Biochemist: The target is a DUF3892 domain-containing protein from Pseudomonadota: MADFGITAVRYNSSKTHIDYVQVRQDLPDAFGPPRTVSRAFVADLIRMGKASFQTWTMNTSTNKWNVGAHVHVIDGEYLTTDRNSTKRDNLGNLPQF

The starting antibody Fv, with heavy (HC) and light (LC) chains each numbered sequentially, is: VH: QVQLVQSGAEVKKPGASVKVSCKGSGYTFTSYYLHWVRQAPGQRLEWIGEILPENGYTKYNQKFKGRVTLTVDISASTAYMELSSLRSEDTAVYYCARESGDNSGSFDIWGQGTLVTVSS VL: DVVMTQSPLSLPVTPGEPASISCRSSQSLLKKGRNPQVNWYLQKPGQSPQLLIYGVSNRASGVPDRFSGSGSGTDFTLKISRVEAEDVGVYYCMQVFRKQMTFGQGTKVEIK

Here is the predicted structure of the unmutated complex.
Amino acid sequence: MADFGITAVRYNSSKTHIDYVQVRQDLPDAFGPPRTVSRAFVADLIRMGKASFQTWTMNTSTNKWNVGAHVHVIDGEYLTTDRNSTKRDNLGNLPQF
Amino acid sequence: QVQLVQSGAEVKKPGASVKVSCKGSGYTFTSYYLHWVRQAPGQRLEWIGEILPENGYTKYNQKFKGRVTLTVDISASTAYMELSSLRSEDTAVYYCARESGDNSGSFDIWGQGTLVTVSS
Amino acid sequence: DVVMTQSPLSLPVTPGEPASISCRSSQSLLKKGRNPQVNWYLQKPGQSPQLLIYGVSNRASGVPDRFSGSGSGTDFTLKISRVEAEDVGVYYCMQVFRKQMTFGQGTKVEIK
Repeated sequence: MADFGITAVRYNSSKTHIDYVQVRQDLPDAFGPPRTVSRAFVADLIRMGKASFQTWTMNTSTNKWNVGAHVHVIDGEYLTTDRNSTKRDNLGNLPQF
Repeated sequence: QVQLVQSGAEVKKPGASVKVSCKGSGYTFTSYYLHWVRQAPGQRLEWIGEILPENGYTKYNQKFKGRVTLTVDISASTAYMELSSLRSEDTAVYYCARESGDNSGSFDIWGQGTLVTVSS
Repeated sequence: DVVMTQSPLSLPVTPGEPASISCRSSQSLLKKGRNPQVNWYLQKPGQSPQLLIYGVSNRASGVPDRFSGSGSGTDFTLKISRVEAEDVGVYYCMQVFRKQMTFGQGTKVEIK
């Protein structure tokens, strides 16, 4: 289980890459509050080996989070899941904010 | 074929350190978390920690109180577990195991185990 | 820390009969908005552990359909619908829901 879940994304105006993500901490008994964090800072933490991230999606029918793939860095500063193609900033079907 | 091959058995005295190696082959070594697990004689399996070879990210079981260090040599596709300040209760078989890529936290490939004996 | 408690610790079986192994966690493995993750391993005599069940109820690749897992909250079960001689060994449950993974004590299954 990763240290953080990424629950939402905000693209730049041209939708060519992600500017910000919403993250929640994986705490022992709950998920932490949503925090808005720059994509580049998340990439820095991953490259430095300082934190681990997975995508989390809400199933609104059950009110449960689905834990997705681990997030890693592609092309130096963009985010992707471990099993995705070469597409930059591909975190699946995360909601936008 | 996906394999994890570990270094051979070790005999150590209390207070010494041991470094066990685990070489991965048949898969993209850098893309999977690698875990270390031990089993003392007649005891349950015990999780020691994890490392992601891609970036050196580690997480440890607090029980080991900073006595364990996990490292990798990416060019050799090899992970290492070093356990310091050895005690007789550290006598165990030490395993490396690959975390599955399906996000279940399961260990789908295991090394053959390395017996570490700590005796005076 | 989460303690996983298996029952029974020793399970002599007759080939062809069903078997059931219980695993109970000391704390609920329900986190608000998350499904529990409990895995089962078999360690055959003289071998490394091998994955049987992941995510409570999913069989690993190559695992026969006589093995099934179920449970929720604190109580989890591995069932073998018809035990075969090759099923002997020690069965372990493992929780991966909390940050520190923990295993049960093991259940030794043997032919009587």

All structures and binding outcomes here are computed predictions, not measurements.

Judge the candidate with aspartate in place of HC Tyr33 and valine in place of LC Lys31: does predicted binding drop?

Structural biologist: Yes, sharply. In the starting design, HC Tyr33 rests on target His70, while LC Lys31 forms a salt bridge with target Asp26 and contacts the adjoining loop. The mutant cannot be placed reliably. Losing either the ring or the positive charge could be responsible.

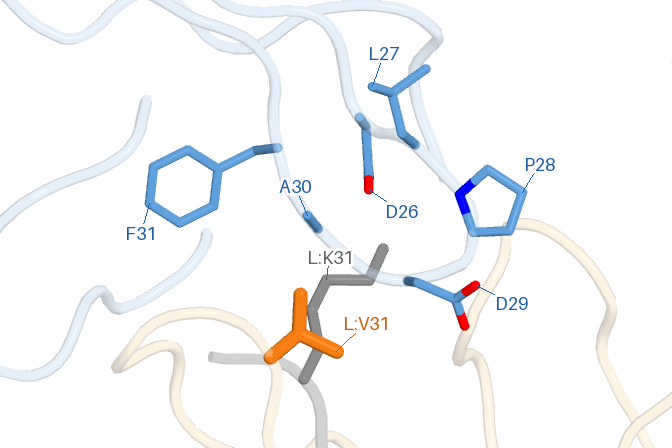
Valine in place of LC Lys31 near target Asp26 through Phe31, with the old side chain gray, the new orange and target residues blue. In every panel, a dashed line is a polar contact in that particular model; the text counts only contacts that most of the models share.

Biochemist: Tell me plainly whether tyrosine in place of HC Asn103, with asparagine in place of HC Gly105, helps or harms.

Structural biologist: It helps predicted binding greatly, and this becomes the current lead. HC Tyr103 gives up contacts with target Gly68 and Ala69, but HC Asn105 hydrogen-bonds to the backbone of target Met1, where glycine made no lasting contact. Between them, HC Ser104 gains bonds to target Gln54 and Gly68. The loop may sit better, though neither mutation can take sole credit.

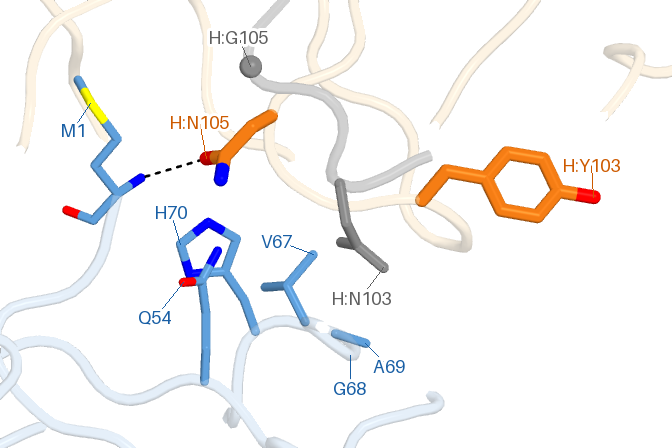
Tyrosine in place of HC Asn103 and asparagine in place of HC Gly105, near target Met1, Gln54 and Gly68.

Biochemist: True or false: with aspartate in place of LC Asn35, predicted binding falls below the current lead's.

Structural biologist: False; it improves, and the mutation is carried forward. The backbone bond to target Trp65 stays, while contacts with target Lys64 and Asn66 give way to hydrogen bonds with Asn59 and Thr62. A carboxylate probably suits those two donors.

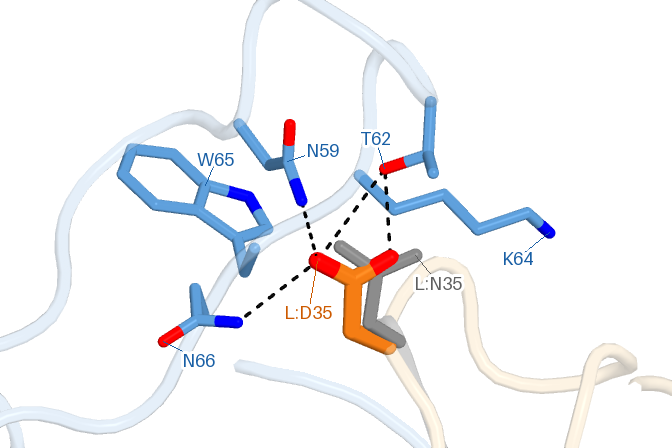
Aspartate in place of LC Asn35, near target Asn59, Thr62 and Trp65.

Biochemist: Judge glycine in place of LC Arg98: does modelled binding drop?

Structural biologist: Yes, steeply. The arginine lies against target Pro28 and pairs with Asp29, whereas glycine only grazes the proline. Losing both packing and charge pairing likely explains it, and added loop flexibility may contribute.

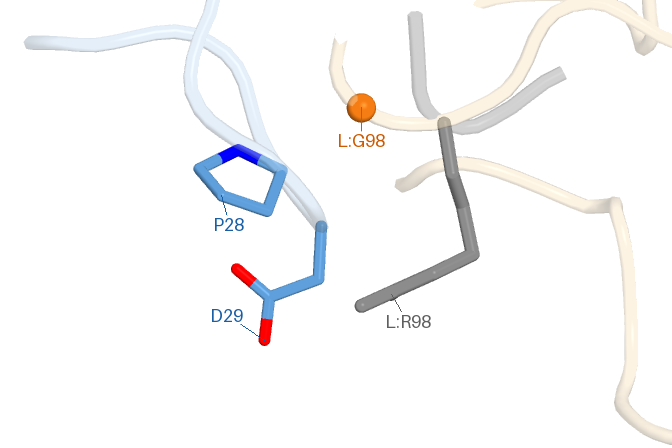
Glycine in place of LC Arg98, near target Pro28 and Asp29.

Biochemist: Does tyrosine in place of HC Leu52, with lysine in place of LC Met101, help or harm?

Structural biologist: It harms predicted binding severely. HC Leu52 touches target His72 and LC Met101 touches target Met1, but the mutant yields no dependable complex. A bulkier ring or a charge beside a nonpolar side chain could each be at fault.

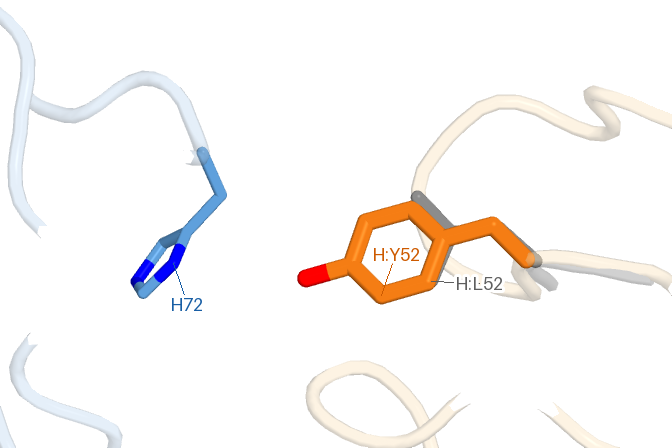
Tyrosine in place of HC Leu52, near target His72.

Biochemist: True or false: arginine in place of LC Gln37, with histidine in place of LC Arg98, weakens predicted binding.

Structural biologist: True, by a wide margin. LC Arg37 keeps the contact with target Val67. LC His98 reaches target Asp26, Leu27 and Pro28 but loses the salt bridge to Asp29, and the bridge from HC Lys59 to target Asp3 also goes. Those lost pairs are plausible causes, though the mutations' effects cannot be separated.

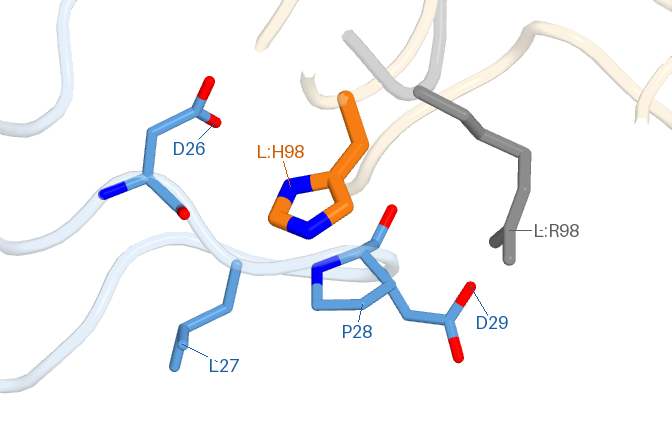
Histidine in place of LC Arg98, near target Asp26 through Asp29.

Biochemist: Judge tyrosine in place of HC Glu99, with arginine in place of LC Lys99: does computed binding drop?

Structural biologist: Yes, heavily. HC Glu99 hydrogen-bonds to target His70, which tyrosine merely brushes. LC Arg99 pairs with target Asp3 but abandons lysine's bonds to the backbone of target Ala2 and Asp26. The new salt bridge apparently cannot repay the losses.

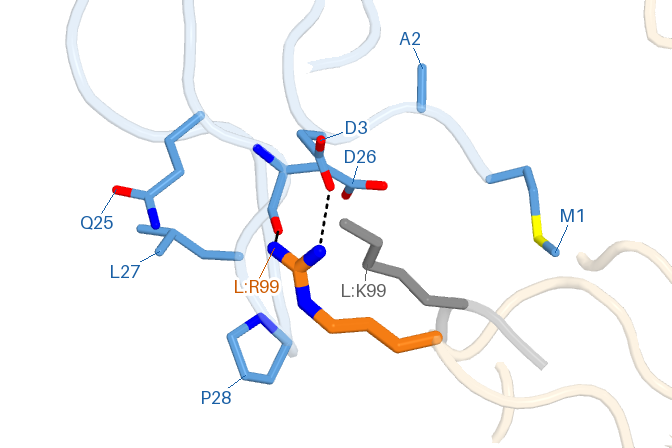
Arginine in place of LC Lys99, near target Ala2, Asp3 and Asp26.

Biochemist: Tell me whether leucine in place of HC Glu54, with glycine in place of LC Arg98, helps or harms.

Structural biologist: It harms predicted binding badly, leaving no trustworthy arrangement. HC Glu54 only skims target His72 and Val73 in the current lead. Glycine alone is already very costly, removing the bridge to target Asp29, so this says little about leucine.

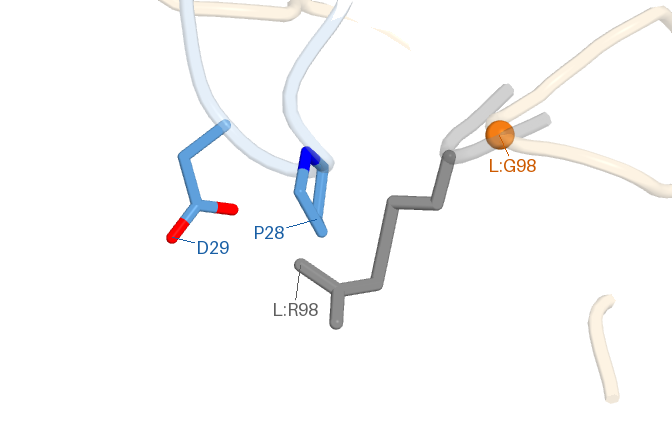
Glycine in place of LC Arg98, beside target Pro28 and Asp29.

Biochemist: True or false: with aspartate in place of HC Lys59, the candidate is expected to bind less well.

Structural biologist: True, far less well. Lysine pairs with target Asp3 and bonds to the backbone of Met1; aspartate holds neither. It is shorter, and its negative charge probably repels the target's.

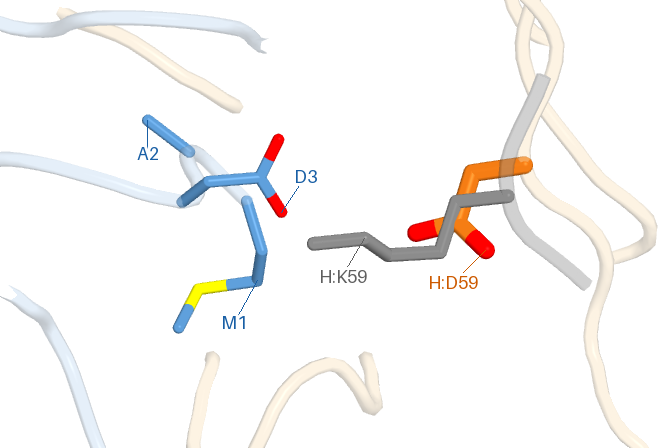
Aspartate in place of HC Lys59, near target Met1 and Asp3.

Biochemist: Judge aspartate in place of HC Ser31: does predicted binding drop?

Structural biologist: No, it holds about steady, and the current lead stays. A backbone hydrogen bond to target Arg83 is exchanged for a salt bridge. That trade may be roughly even, since pairing charges means stripping away some of their water.

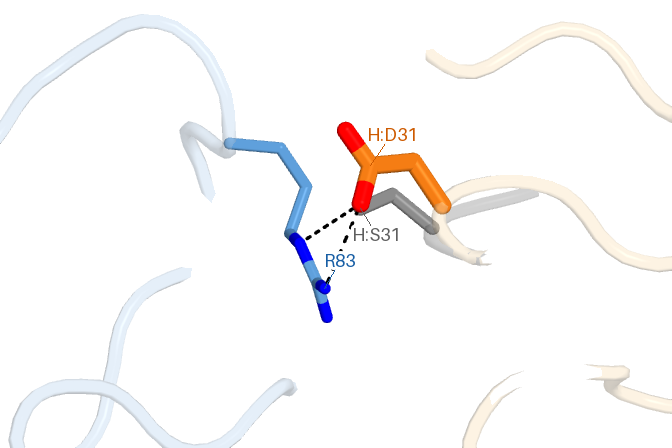
Aspartate in place of HC Ser31, near target Arg83.

Biochemist: Does glutamate in place of LC Gly33 help or harm?

Structural biologist: Neither, really, in the prediction, so it is not kept. Both residues bond backbone to backbone with target Trp65. Glutamate adds packing against target Ala30 and Phe31, but neighboring LC residues lose packing on target Lys64 and Asp29, perhaps cancelling the gain.

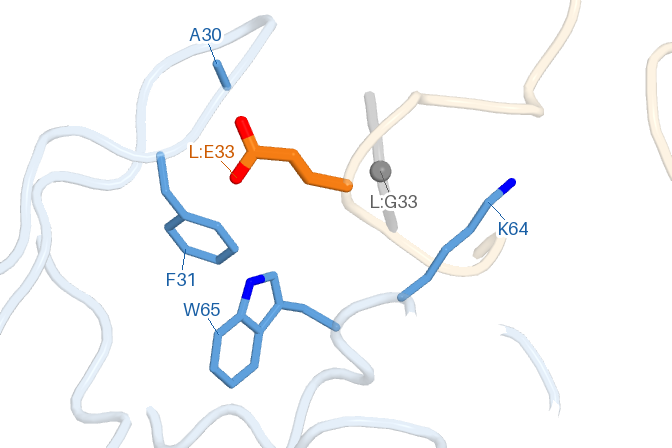
Glutamate in place of LC Gly33, near target Ala30, Phe31 and Trp65.

Biochemist: True or false: serine in place of HC Glu50, with glutamine in place of LC Asp35, lowers modelled binding.

Structural biologist: True, greatly. HC Ser50 loses only a faint touch on target Met1. LC Gln35 retains the backbone bond to target Trp65 but drops the bonds to Asn59 and Thr62. That looks the likelier cause, although it is not isolated.

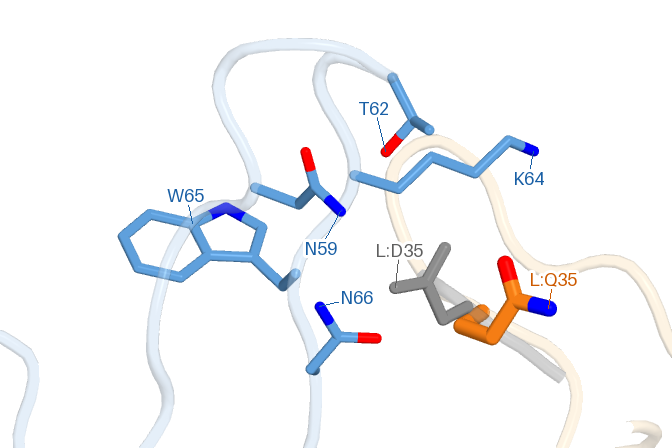
Glutamine in place of LC Asp35, near target Asn59, Thr62 and Trp65.

Biochemist: Judge aspartate in place of LC Arg98: does predicted binding drop?

Structural biologist: Yes, drastically, and no convincing complex emerges. An acid replaces the positive partner of target Asp29, so repulsion is plausible. Since glycine also fares poorly, losing arginine may be enough by itself.

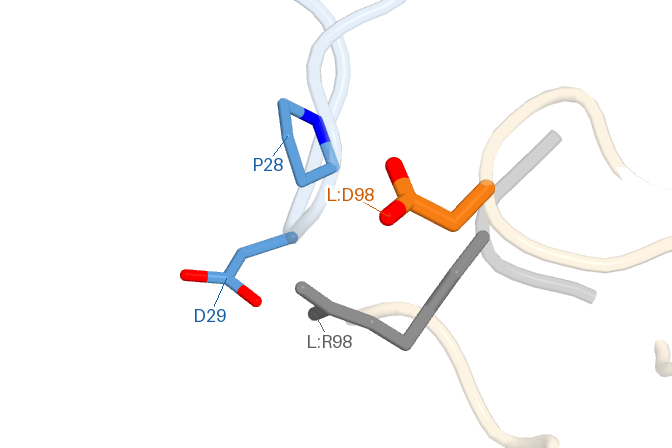
Aspartate in place of LC Arg98, near target Pro28 and Asp29.

Biochemist: Tell me plainly whether aspartate in place of both HC Leu52 and LC Leu30 helps or harms.

Structural biologist: It helps predicted binding, and both mutations join the current lead. The leucines' packing on target His72 and Lys64 disappears, though LC Asp30 keeps its backbone bond to that lysine. Elsewhere, HC Glu50 and Ser104 gain bonds to the target backbone, while HC Tyr57 and Lys59 each lose a hydrogen bond. These contacts do not clearly explain the gain; attraction between LC Asp30 and target Lys64 is one possibility.

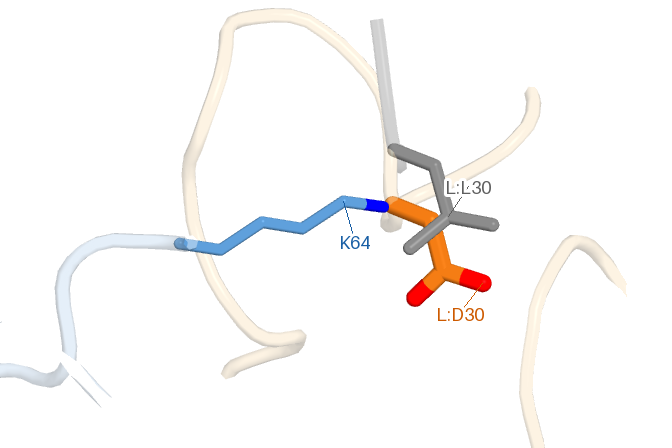
Aspartate in place of LC Leu30, near target Lys64.

Biochemist: True or false: with threonine in place of HC Tyr33, predicted binding falls short of the current lead's.

Structural biologist: True, it is weaker. The tyrosine ring spans target His70 and His72, while threonine hardly reaches His70. It seems too small to cover that surface.

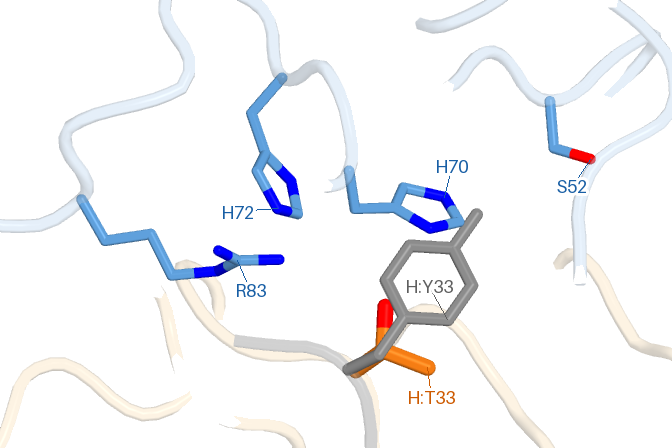
Threonine in place of HC Tyr33, near target His70 and His72.

Biochemist: Judge asparagine in place of HC Glu99, with leucine in place of HC Asn105: does computed binding drop?

Structural biologist: Yes, a long way. HC Leu105 packs against target Met1, which asparagine only brushes in the current lead, but the shorter, neutral HC Asn99 loses the bond to target His70. Both candidates replacing that glutamate suffer, suggesting it matters, though each carries a second mutation.

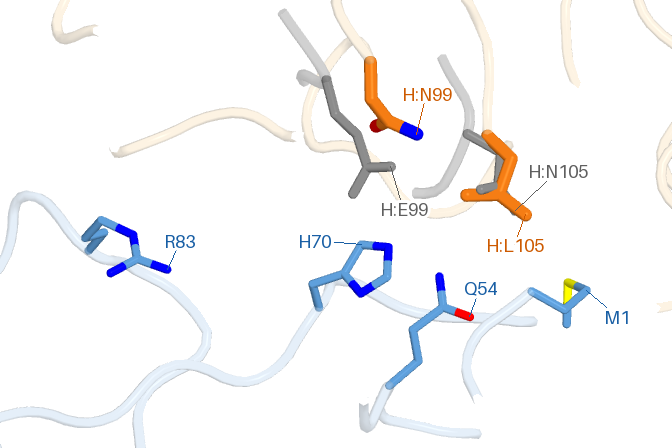
Asparagine in place of HC Glu99 and leucine in place of HC Asn105, near target Met1 and His70.

Biochemist: Does isoleucine in place of LC Gln37 help or harm?

Structural biologist: It harms predicted binding. Isoleucine keeps the contact with target Val67 and adds Met1, but HC Glu50 loses its bond to that methionine's backbone, and some packing on target Asp3 and Pro28 goes. The branched side chain may shift the target's N-terminus unfavorably.

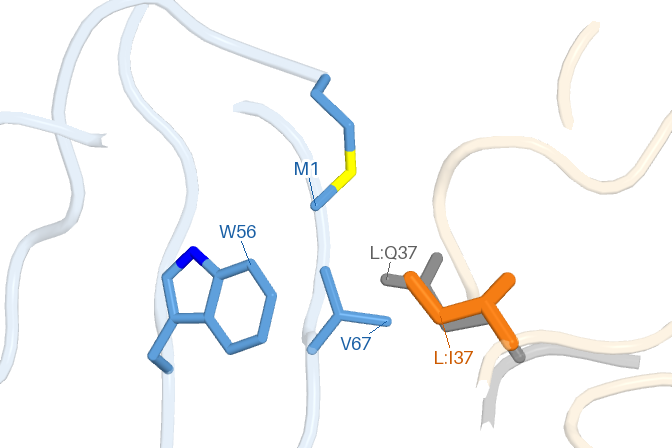
Isoleucine in place of LC Gln37, near target Met1, Trp56 and Val67.

Biochemist: Which candidate ranks highest overall?

Structural biologist: The one with HC Asp52, Tyr103 and Asn105 and LC Asp30 and Asp35. Its interface is modelled confidently, and it is predicted to bind far better than the start: VH: QVQLVQSGAEVKKPGASVKVSCKGSGYTFTSYYLHWVRQAPGQRLEWIGEIDPENGYTKYNQKFKGRVTLTVDISASTAYMELSSLRSEDTAVYYCARESGDYSNSFDIWGQGTLVTVSS VL: DVVMTQSPLSLPVTPGEPASISCRSSQSLDKKGRDPQVNWYLQKPGQSPQLLIYGVSNRASGVPDRFSGSGSGTDFTLKISRVEAEDVGVYYCMQVFRKQMTFGQGTKVEIK

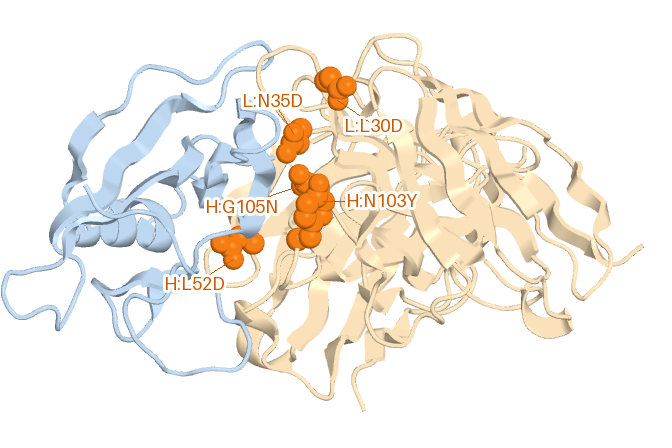
The whole complex, with the target pale blue, the binder pale orange and side chains differing from the start as orange spheres.

Biochemist: What does this target want from a binder?

Structural biologist: The predictions favor long, positive side chains at LC 98 and HC 59, facing target Asp29 and Asp3. They also favor aspartate at LC 35 for target Asn59 and Thr62, and an aromatic ring at HC 33 across target His70 and His72. Support for HC Glu99, LC Lys99, the HC Tyr103 and Asn105 pair, and the aspartates at HC 52 and LC 30 is less direct, coming from paired mutations.

HC 31 and LC 33 tolerate acids without clear benefit. The predictions argue against removing or reversing the positive anchors, shrinking HC Tyr33, or putting isoleucine in place of LC Gln37.